Interviewer: What surface of the target does the binder cover?

Designer: A patch of strands and loops on a CENP-V/GFA domain-containing protein from Pseudomonadota, mixing hydrophobic side chains, charged ones and exposed backbone. Every structure and binding outcome here is a computer prediction, not a measurement.

Interviewer: The target sequence is: MLPLPLFGGCACGAVRYRVDAEPEETGYCHCRICQKSNAAPAVPWAVIPLTGFAYVAGELGLWRSSEDGERRFCVKCGTPMEFRVRDGETVGLNIVTLDQPELIEPQCHVWCSAQLAWFDTADDLPRRAEG

The starting antibody Fv is: VH: DVQLQESGPSLVKPSQTLSLTCSVTGDSEKSFLWSWIRKFPGNRLEYMGFVNSNGKTYYNPSLKSRISITRDTSKNQYYLDLNSVTTEDTATYYCANNDAEYWGQGTLVTVSA VL: DIVLTQSPATLSVTPGNSVSLSCRASQSVYLNLHWYQQKSHESPRLLIKYAQFRASGIPSRFSGSGSGTDFTLSINSVETEDFGMYFCQQLQSWPYTFGGGTKLEIK

A model of the two together, with the target as the first chain:
Amino acid sequence: MLPLPLFGGCACGAVRYRVDAEPEETGYCHCRICQKSNAAPAVPWAVIPLTGFAYVAGELGLWRSSEDGERRFCVKCGTPMEFRVRDGETVGLNIVTLDQPELIEPQCHVWCSAQLAWFDTADDLPRRAEG
Amino acid sequence: DVQLQESGPSLVKPSQTLSLTCSVTGDSEKSFLWSWIRKFPGNRLEYMGFVNSNGKTYYNPSLKSRISITRDTSKNQYYLDLNSVTTEDTATYYCANNDAEYWGQGTLVTVSA
Amino acid sequence: DIVLTQSPATLSVTPGNSVSLSCRASQSVYLNLHWYQQKSHESPRLLIKYAQFRASGIPSRFSGSGSGTDFTLSINSVETEDFGMYFCQQLQSWPYTFGGGTKLEIK
Repeated sequence: MLPLPLFGGCACGAVRYRVDAEPEETGYCHCRICQKSNAAPAVPWAVIPLTGFAYVAGELGLWRSSEDGERRFCVKCGTPMEFRVRDGETVGLNIVTLDQPELIEPQCHVWCSAQLAWFDTADDLPRRAEG
Repeated sequence: DVQLQESGPSLVKPSQTLSLTCSVTGDSEKSFLWSWIRKFPGNRLEYMGFVNSNGKTYYNPSLKSRISITRDTSKNQYYLDLNSVTTEDTATYYCANNDAEYWGQGTLVTVSA
Repeated sequence: DIVLTQSPATLSVTPGNSVSLSCRASQSVYLNLHWYQQKSHESPRLLIKYAQFRASGIPSRFSGSGSGTDFTLSINSVETEDFGMYFCQQLQSWPYTFGGGTKLEIK
């Protein structure tokens, strides 16, 4: 059981948030937009109910990455913070923006059909070709 | 803005239960933590506990399970019960909201025979 | 528990001068530190949240800095209404804890 609430933020400290609910799901995303938006081969994420998530300091930039998808980032340092579906009830939080990222471990891999051939992980986690 | 106000007895005898009420008014839709904090003589502050928006409670281990915090959302109130009090529980008791952003006025509770 | 040590215990200052108050944590609290002011017969008032953000309505002469274990509250050009107690509080790890306070008084 996580020691809630948990806190996190961007690399420069200008954006802060709190997490007040257990994640519903965690994993690595290998899809191309996660790769590009985070400049990384995969992104560890946690799905958090919006009733248990709030930005508590700073202002976010917003990018509408698809018809109903939104991605928020720090306007000062560019740290990509999260993905959500507009009008959805959850947020996909980038785990590594937590102050203690070791407390939430990814439990699966999704979009492995887009996984880069030179990137792999040493785990036995479930893998899905798509989300 | 959120406003908080403590109510309850100012004098409690040792071994009794101290019971306080916090009434919350104003913009309660932004509330996510409901806390009790006390200040002892000599300017020492203690964060006693809180209940979060999911109803989970966190209690300071120093209170040795003597504490209970509950909410009544229909009345916009939350409560402190502190069992088996001693003179060492004499303090000013504050209710507080959201990371202690908003504080009540405080109520002095004296524990004396 | 995370121990917060505030120094100095008492700080005497002539109005118009600037001061810095220190809070040191026994282990890292990252940016999860708040500063409060408490004047005689009043409730604590949140001044600075998350190490560096002024709370609503707080004058710009108050600022916070630091991360990890060392934190500073700065007051530029102290005014007479600023005298009172100042507390830091960590919210990194339950139970949340307060420092012992710094008393700011007129010199």

How are residues labelled?

Designer: H: and L: mark the binder's heavy and light chains, and target residues have no prefix. Numbering runs sequentially along each chain. Each variant is compared with the incumbent, the best design so far.

Interviewer: What does L:L91T do?

Designer: It is predicted to destabilize the complex severely. L:Leu91, in CDR-L3, rests against Phe7, and with threonine no reliable binding arrangement emerges. The shorter, more polar side chain probably cannot cover that aromatic ring.

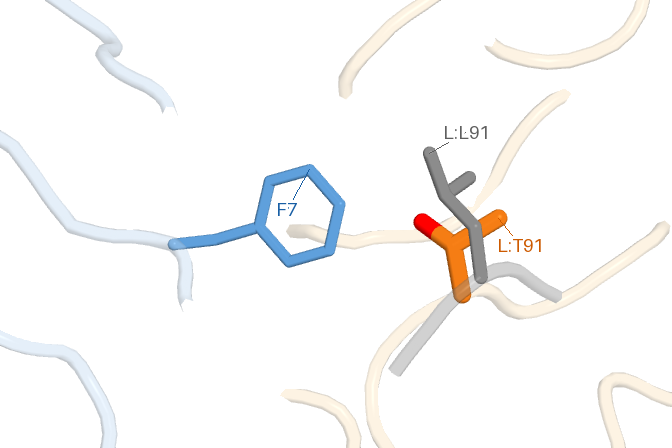
L:L91T beside Phe7, with the old side chain gray, the new one orange and target residues blue. Here and below, any dashes link polar atoms that lie close in one sampled model; the text goes by what most predictions agree on, which may be fewer bonds.

Interviewer: And H:Y58W, in CDR-H2?

Designer: The modelled interface deteriorates sharply. H:Tyr58 lies against Leu4 and hydrogen-bonds to its backbone, whereas the tryptophan variant has no convincing placement. Its larger ring, lacking the hydroxyl, may not fit.

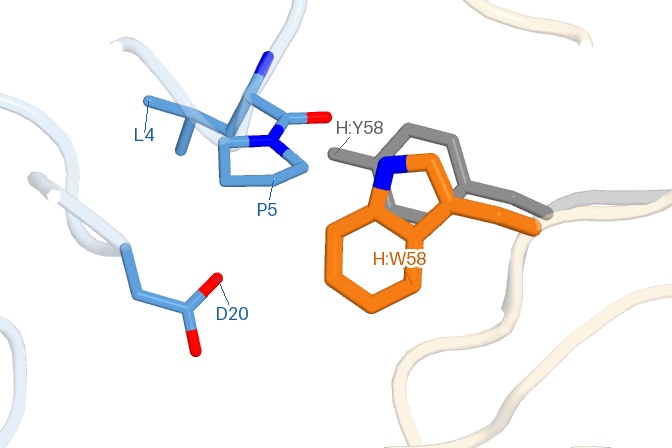
H:Y58W laid onto the earlier design's pose, with Leu4, Pro5 and Asp20.

Interviewer: What about H:Y58F?

Designer: This is predicted to impair binding. Phenylalanine keeps the packing on Leu4 but loses the hydrogen bond. Only the hydroxyl differs, so that group appears to matter.

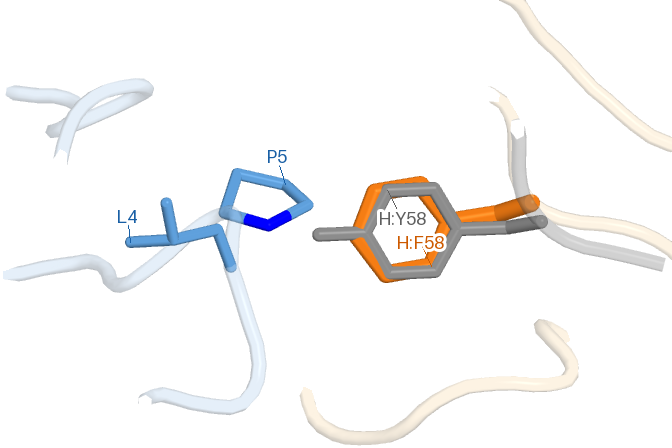
H:Y58F with Leu4 and Pro5.

Interviewer: How does H:S53R fare?

Designer: It is predicted to destabilize the complex. H:Ser53, in CDR-H2, hydrogen-bonds to Asp20. Arginine could in principle pair with that acid, but only grazes Thr51, and the salt bridge from H:Asp99 to Arg18 disappears. It may be too long for this spot.

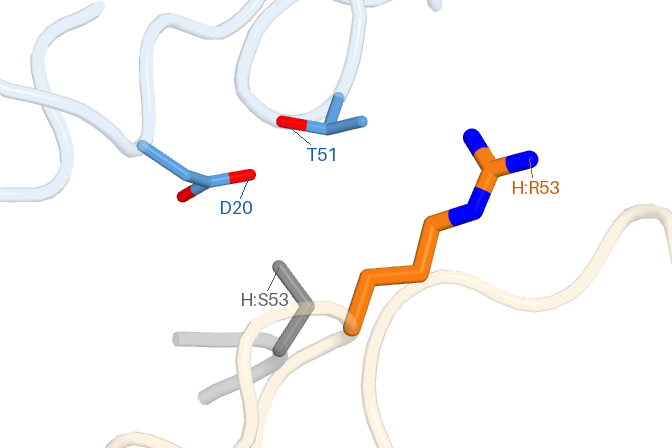
H:S53R with Asp20 and Thr51.

Interviewer: And H:K56R, in the same loop?

Designer: The modelled interface improves, and this variant becomes the incumbent. Lysine packs against Met1, while arginine just brushes Leu4 and Asp20. Nearby, H:Tyr58 gains packing on Pro5 and a hydrogen bond to Asp20, so the benefit may be indirect, with the loop settling differently while keeping its charge.

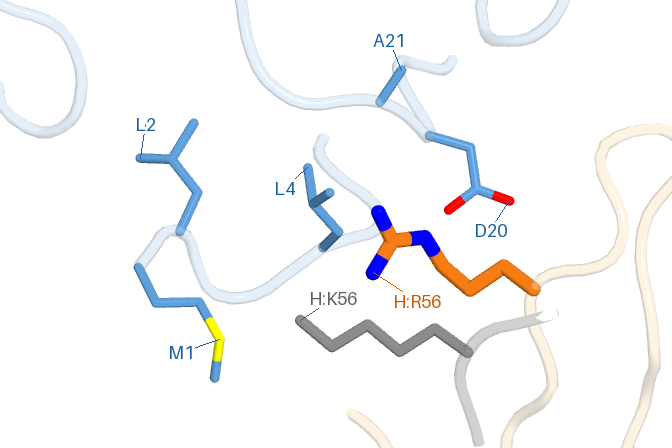
H:K56R with Met1, Leu2, Leu4, Asp20 and Ala21.

Interviewer: What happens with H:D99E, in CDR-H3?

Designer: It is predicted to impair binding. In the incumbent, H:Asp99 makes only glancing contact with Arg18, and the longer glutamate forms a salt bridge with it. That looks favorable, so the contacts do not explain the result.

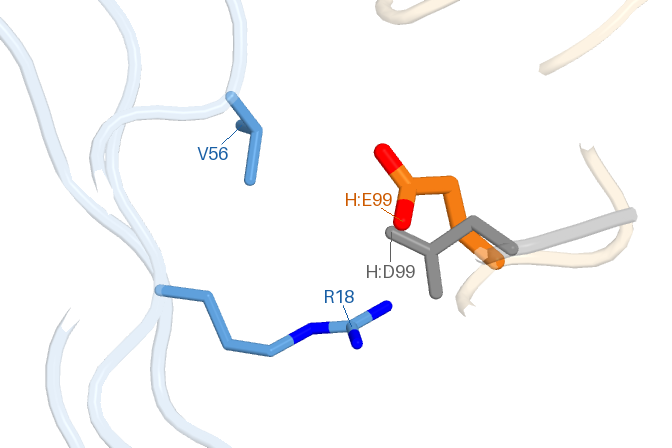
H:D99E with Arg18 and Val56.

Interviewer: What about L:Y96L?

Designer: A large destabilization is predicted. L:Tyr96, in CDR-L3, lightly touches Pro5, Phe7 and Arg18, and with leucine the antibody finds no dependable position. This residue typically lies where the antibody chains meet, so its ring may support the binding site's shape.

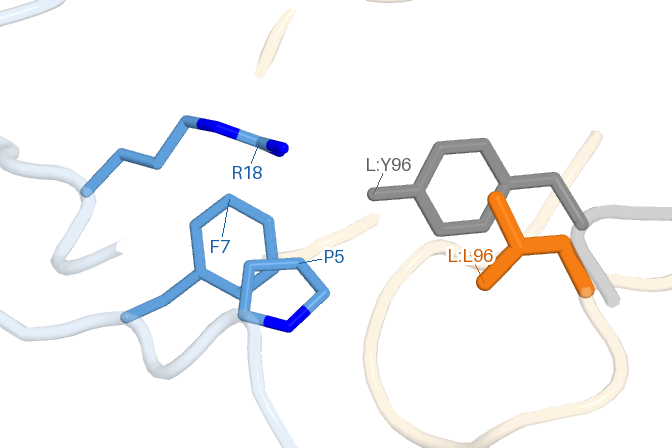
L:Y96L with Pro5, Phe7 and Arg18.

Interviewer: And H:F50L?

Designer: The modelled interface deteriorates. H:Phe50, at the base of CDR-H2, only skims Arg18 in the incumbent. Leucine makes no lasting target contact, and H:Tyr58 loses its hydrogen bond to Asp20. The phenyl ring perhaps props up that tyrosine.

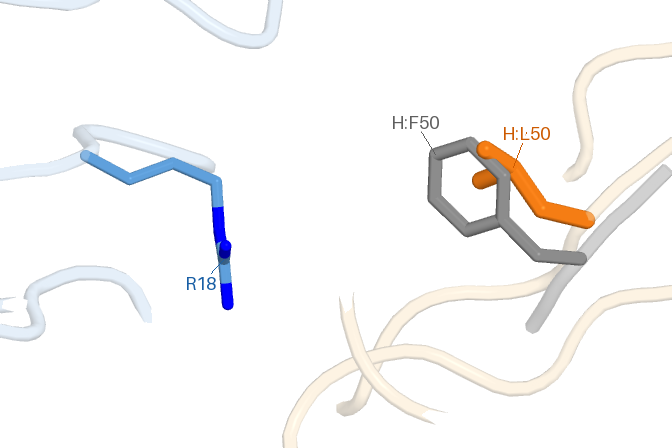
H:F50L with Arg18.

Interviewer: What does the framework edit L:K49M do?

Designer: It is predicted to destabilize the complex. L:Lys49 hydrogen-bonds to the backbone of Val56. Methionine has similar reach but no amino group to donate that bond, and hardly meets Val56. A new hydrogen bond from L:Tyr96 to Arg18 apparently does not compensate.

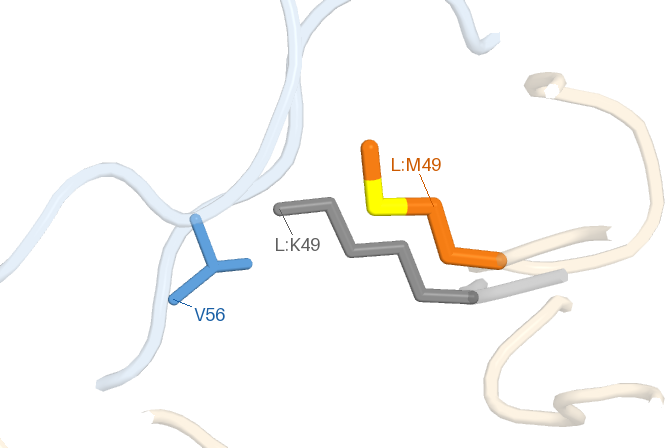
L:K49M with Val56.

Interviewer: How about L:Y30R, in CDR-L1?

Designer: It is predicted to impair binding greatly. L:Tyr30 lies against the target's Asp99 and Gln100, and the arginine variant yields no trustworthy arrangement. A flat ring seems to suit this loop better than a flexible positive side chain, despite the nearby acid.

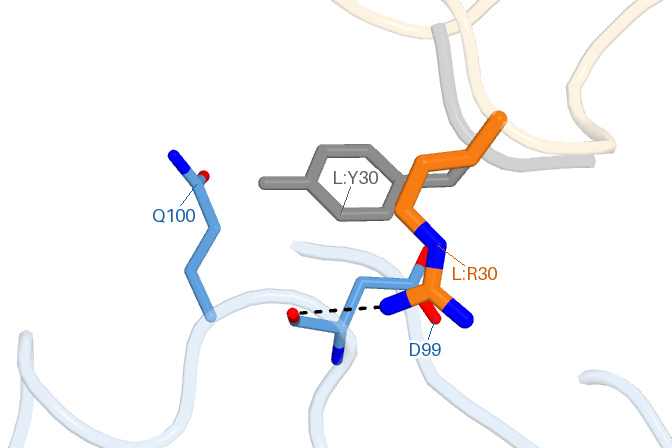
L:Y30R with the target's Asp99 and Gln100.

Interviewer: And H:N54E?

Designer: The modelled interface gets worse. H:Asn54, in CDR-H2, hydrogen-bonds to the backbone of Asp20. Glutamate rests on Ala21 instead, and both H:Asn52 and H:Tyr58 lose their hydrogen bonds to Asp20. Bringing one acid near another plausibly disrupts this network.

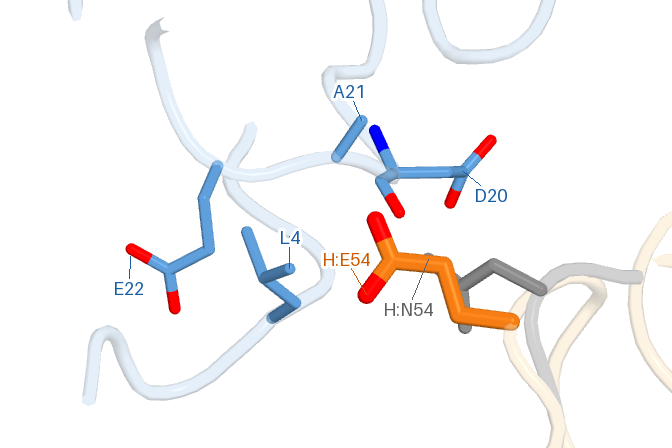
H:N54E, with the old binder laid onto the new pose, near Leu4, Asp20, Ala21 and Glu22.

Interviewer: What comes of H:S31G, in CDR-H1?

Designer: It is predicted to impair binding. Neither serine nor glycine keeps a steady hold on the target, so contacts offer no explanation. Glycine might make the loop too flexible.

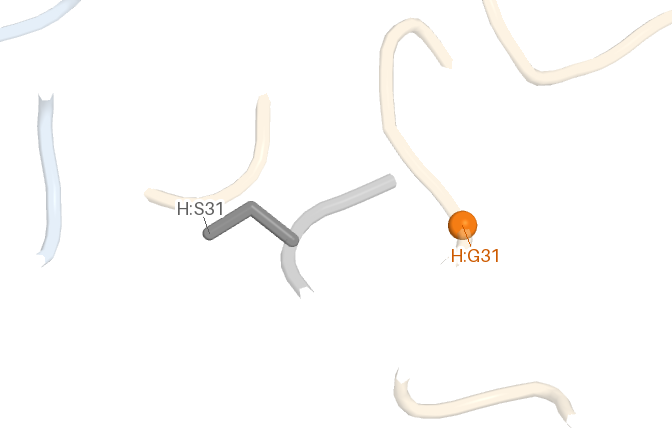
H:S31G, with the old binder laid onto the new pose and no target residue close enough to draw.

Interviewer: What about H:D99S?

Designer: The modelled interface deteriorates drastically. Aspartate sits at the edge of Arg18, and serine leaves no credible bound arrangement. Since glutamate is also disfavored, though less so, the position seems to need both negative charge and a short side chain.

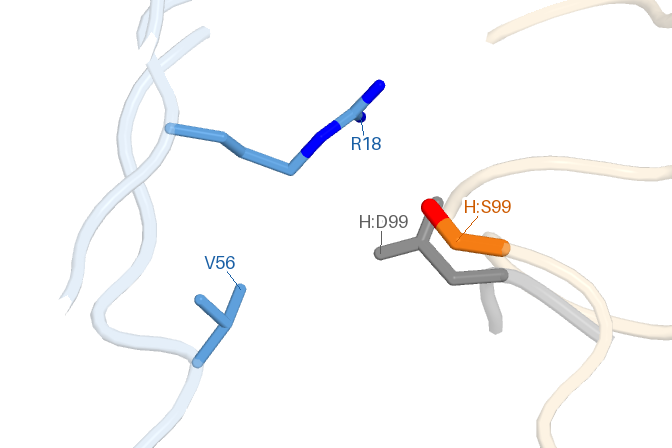
H:D99S laid onto the earlier design's pose, with Arg18 and Val56.

Interviewer: And H:Y58I?

Designer: This is predicted to destabilize the complex. In the incumbent, H:Tyr58 packs against Leu4, Pro5 and Asp20 and hydrogen-bonds to Asp20. Isoleucine merely grazes Leu4, and H:Asn54 loses its bond to the Asp20 backbone, although L:Tyr96 gains one to Arg18. Together with tryptophan and phenylalanine, this suggests that both tyrosine's shape and its hydroxyl count.

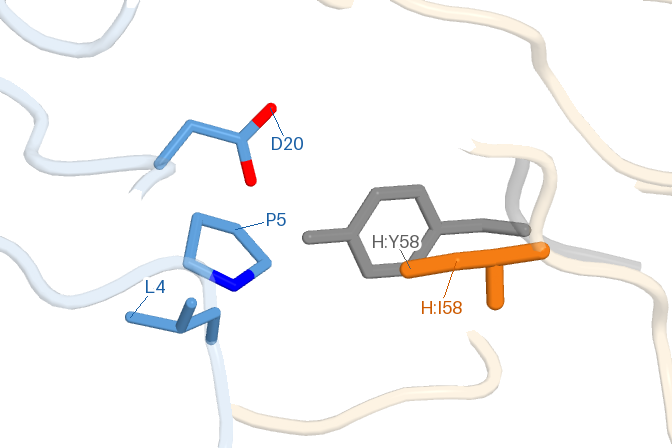
H:Y58I with Leu4, Pro5 and Asp20.

Interviewer: How does L:W94R fare?

Designer: Predicted binding is heavily impaired. L:Trp94, in CDR-L3, has no persistent target contact, yet the arginine variant cannot be placed with confidence. No lost contact accounts for this, though tryptophan may brace neighboring loops.

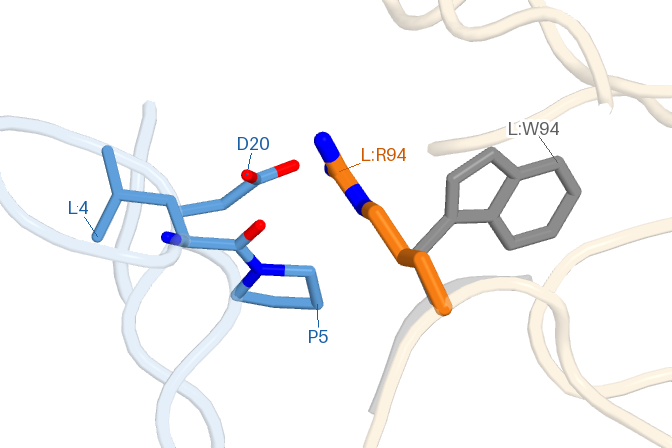
L:W94R laid onto the earlier design's pose, with Leu4, Pro5 and Asp20.

Interviewer: And L:F53N, in CDR-L2?

Designer: It is predicted to stabilize the complex, and this variant becomes the incumbent. Phenylalanine lies against Ala14 and Ala57. Asparagine keeps the Ala57 contact and hydrogen-bonds to the backbone of Gly13, while L:Gln52 now bonds to the backbone of Cys12 and packs on Gly13. A small amide seems to suit this exposed backbone better than a nonpolar ring.

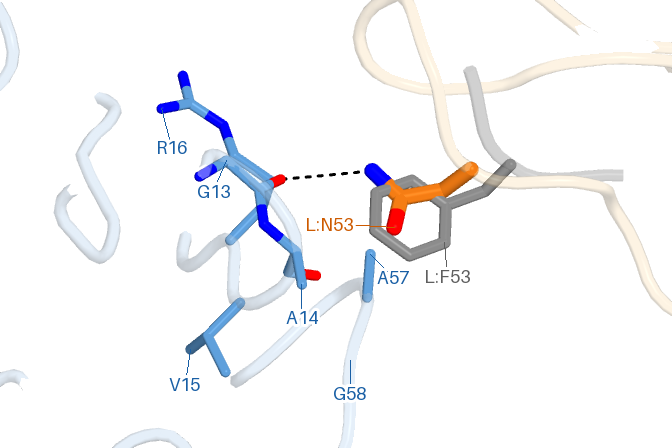
L:F53N with Gly13, Ala14, Val15, Arg16, Ala57 and Gly58.

Interviewer: Which design is best overall?

Designer: The one carrying H:K56R and L:F53N. It is predicted to bind far better than the start, with moderate confidence in the modelled interface.

Its sequence is: VH: DVQLQESGPSLVKPSQTLSLTCSVTGDSEKSFLWSWIRKFPGNRLEYMGFVNSNGRTYYNPSLKSRISITRDTSKNQYYLDLNSVTTEDTATYYCANNDAEYWGQGTLVTVSA VL: DIVLTQSPATLSVTPGNSVSLSCRASQSVYLNLHWYQQKSHESPRLLIKYAQNRASGIPSRFSGSGSGTDFTLSINSVETEDFGMYFCQQLQSWPYTFGGGTKLEIK

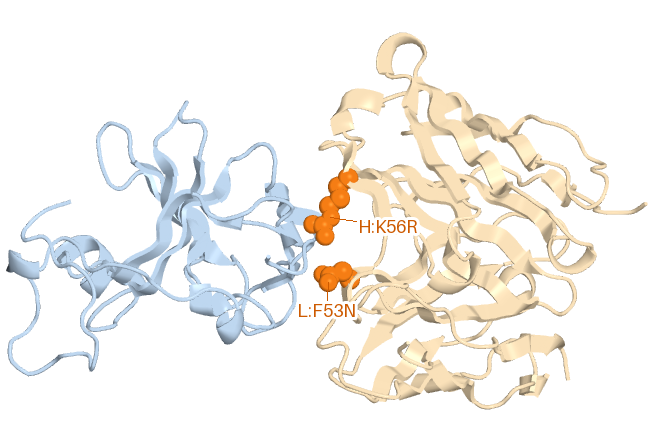
The whole final complex, with the target pale blue, the binder pale orange and side chains that differ from the start as orange spheres.

Interviewer: What does this target want from a binder?

Designer: The predictions favor hydrophobic cover for Phe7, from L:Leu91 and L:Tyr50, and tyrosines at H:58, against Leu4 and Pro5, and at L:30, against the target's Asp99 and Gln100. Arg18 is held by H:Phe32, H:Leu33 and the short acid H:Asp99, whose salt bridge is present in the final model. L:Asn32 hydrogen-bonds to Arg16 and the target's Asp99.

They also favor hydrogen-bond partners for exposed backbone: H:Asn54 for Asp20, L:Lys49 for Val56, L:Gln52 for Cys12 and L:Asn53 for Gly13. Arginine is preferred to lysine at H:56.

They disfavor glutamate at H:54 or H:99, arginine at H:53, L:30 or L:94, and glycine at H:31. The aromatics H:Phe50, L:Trp94 and L:Tyr96 appear worth keeping, even though they touch the target little or not at all.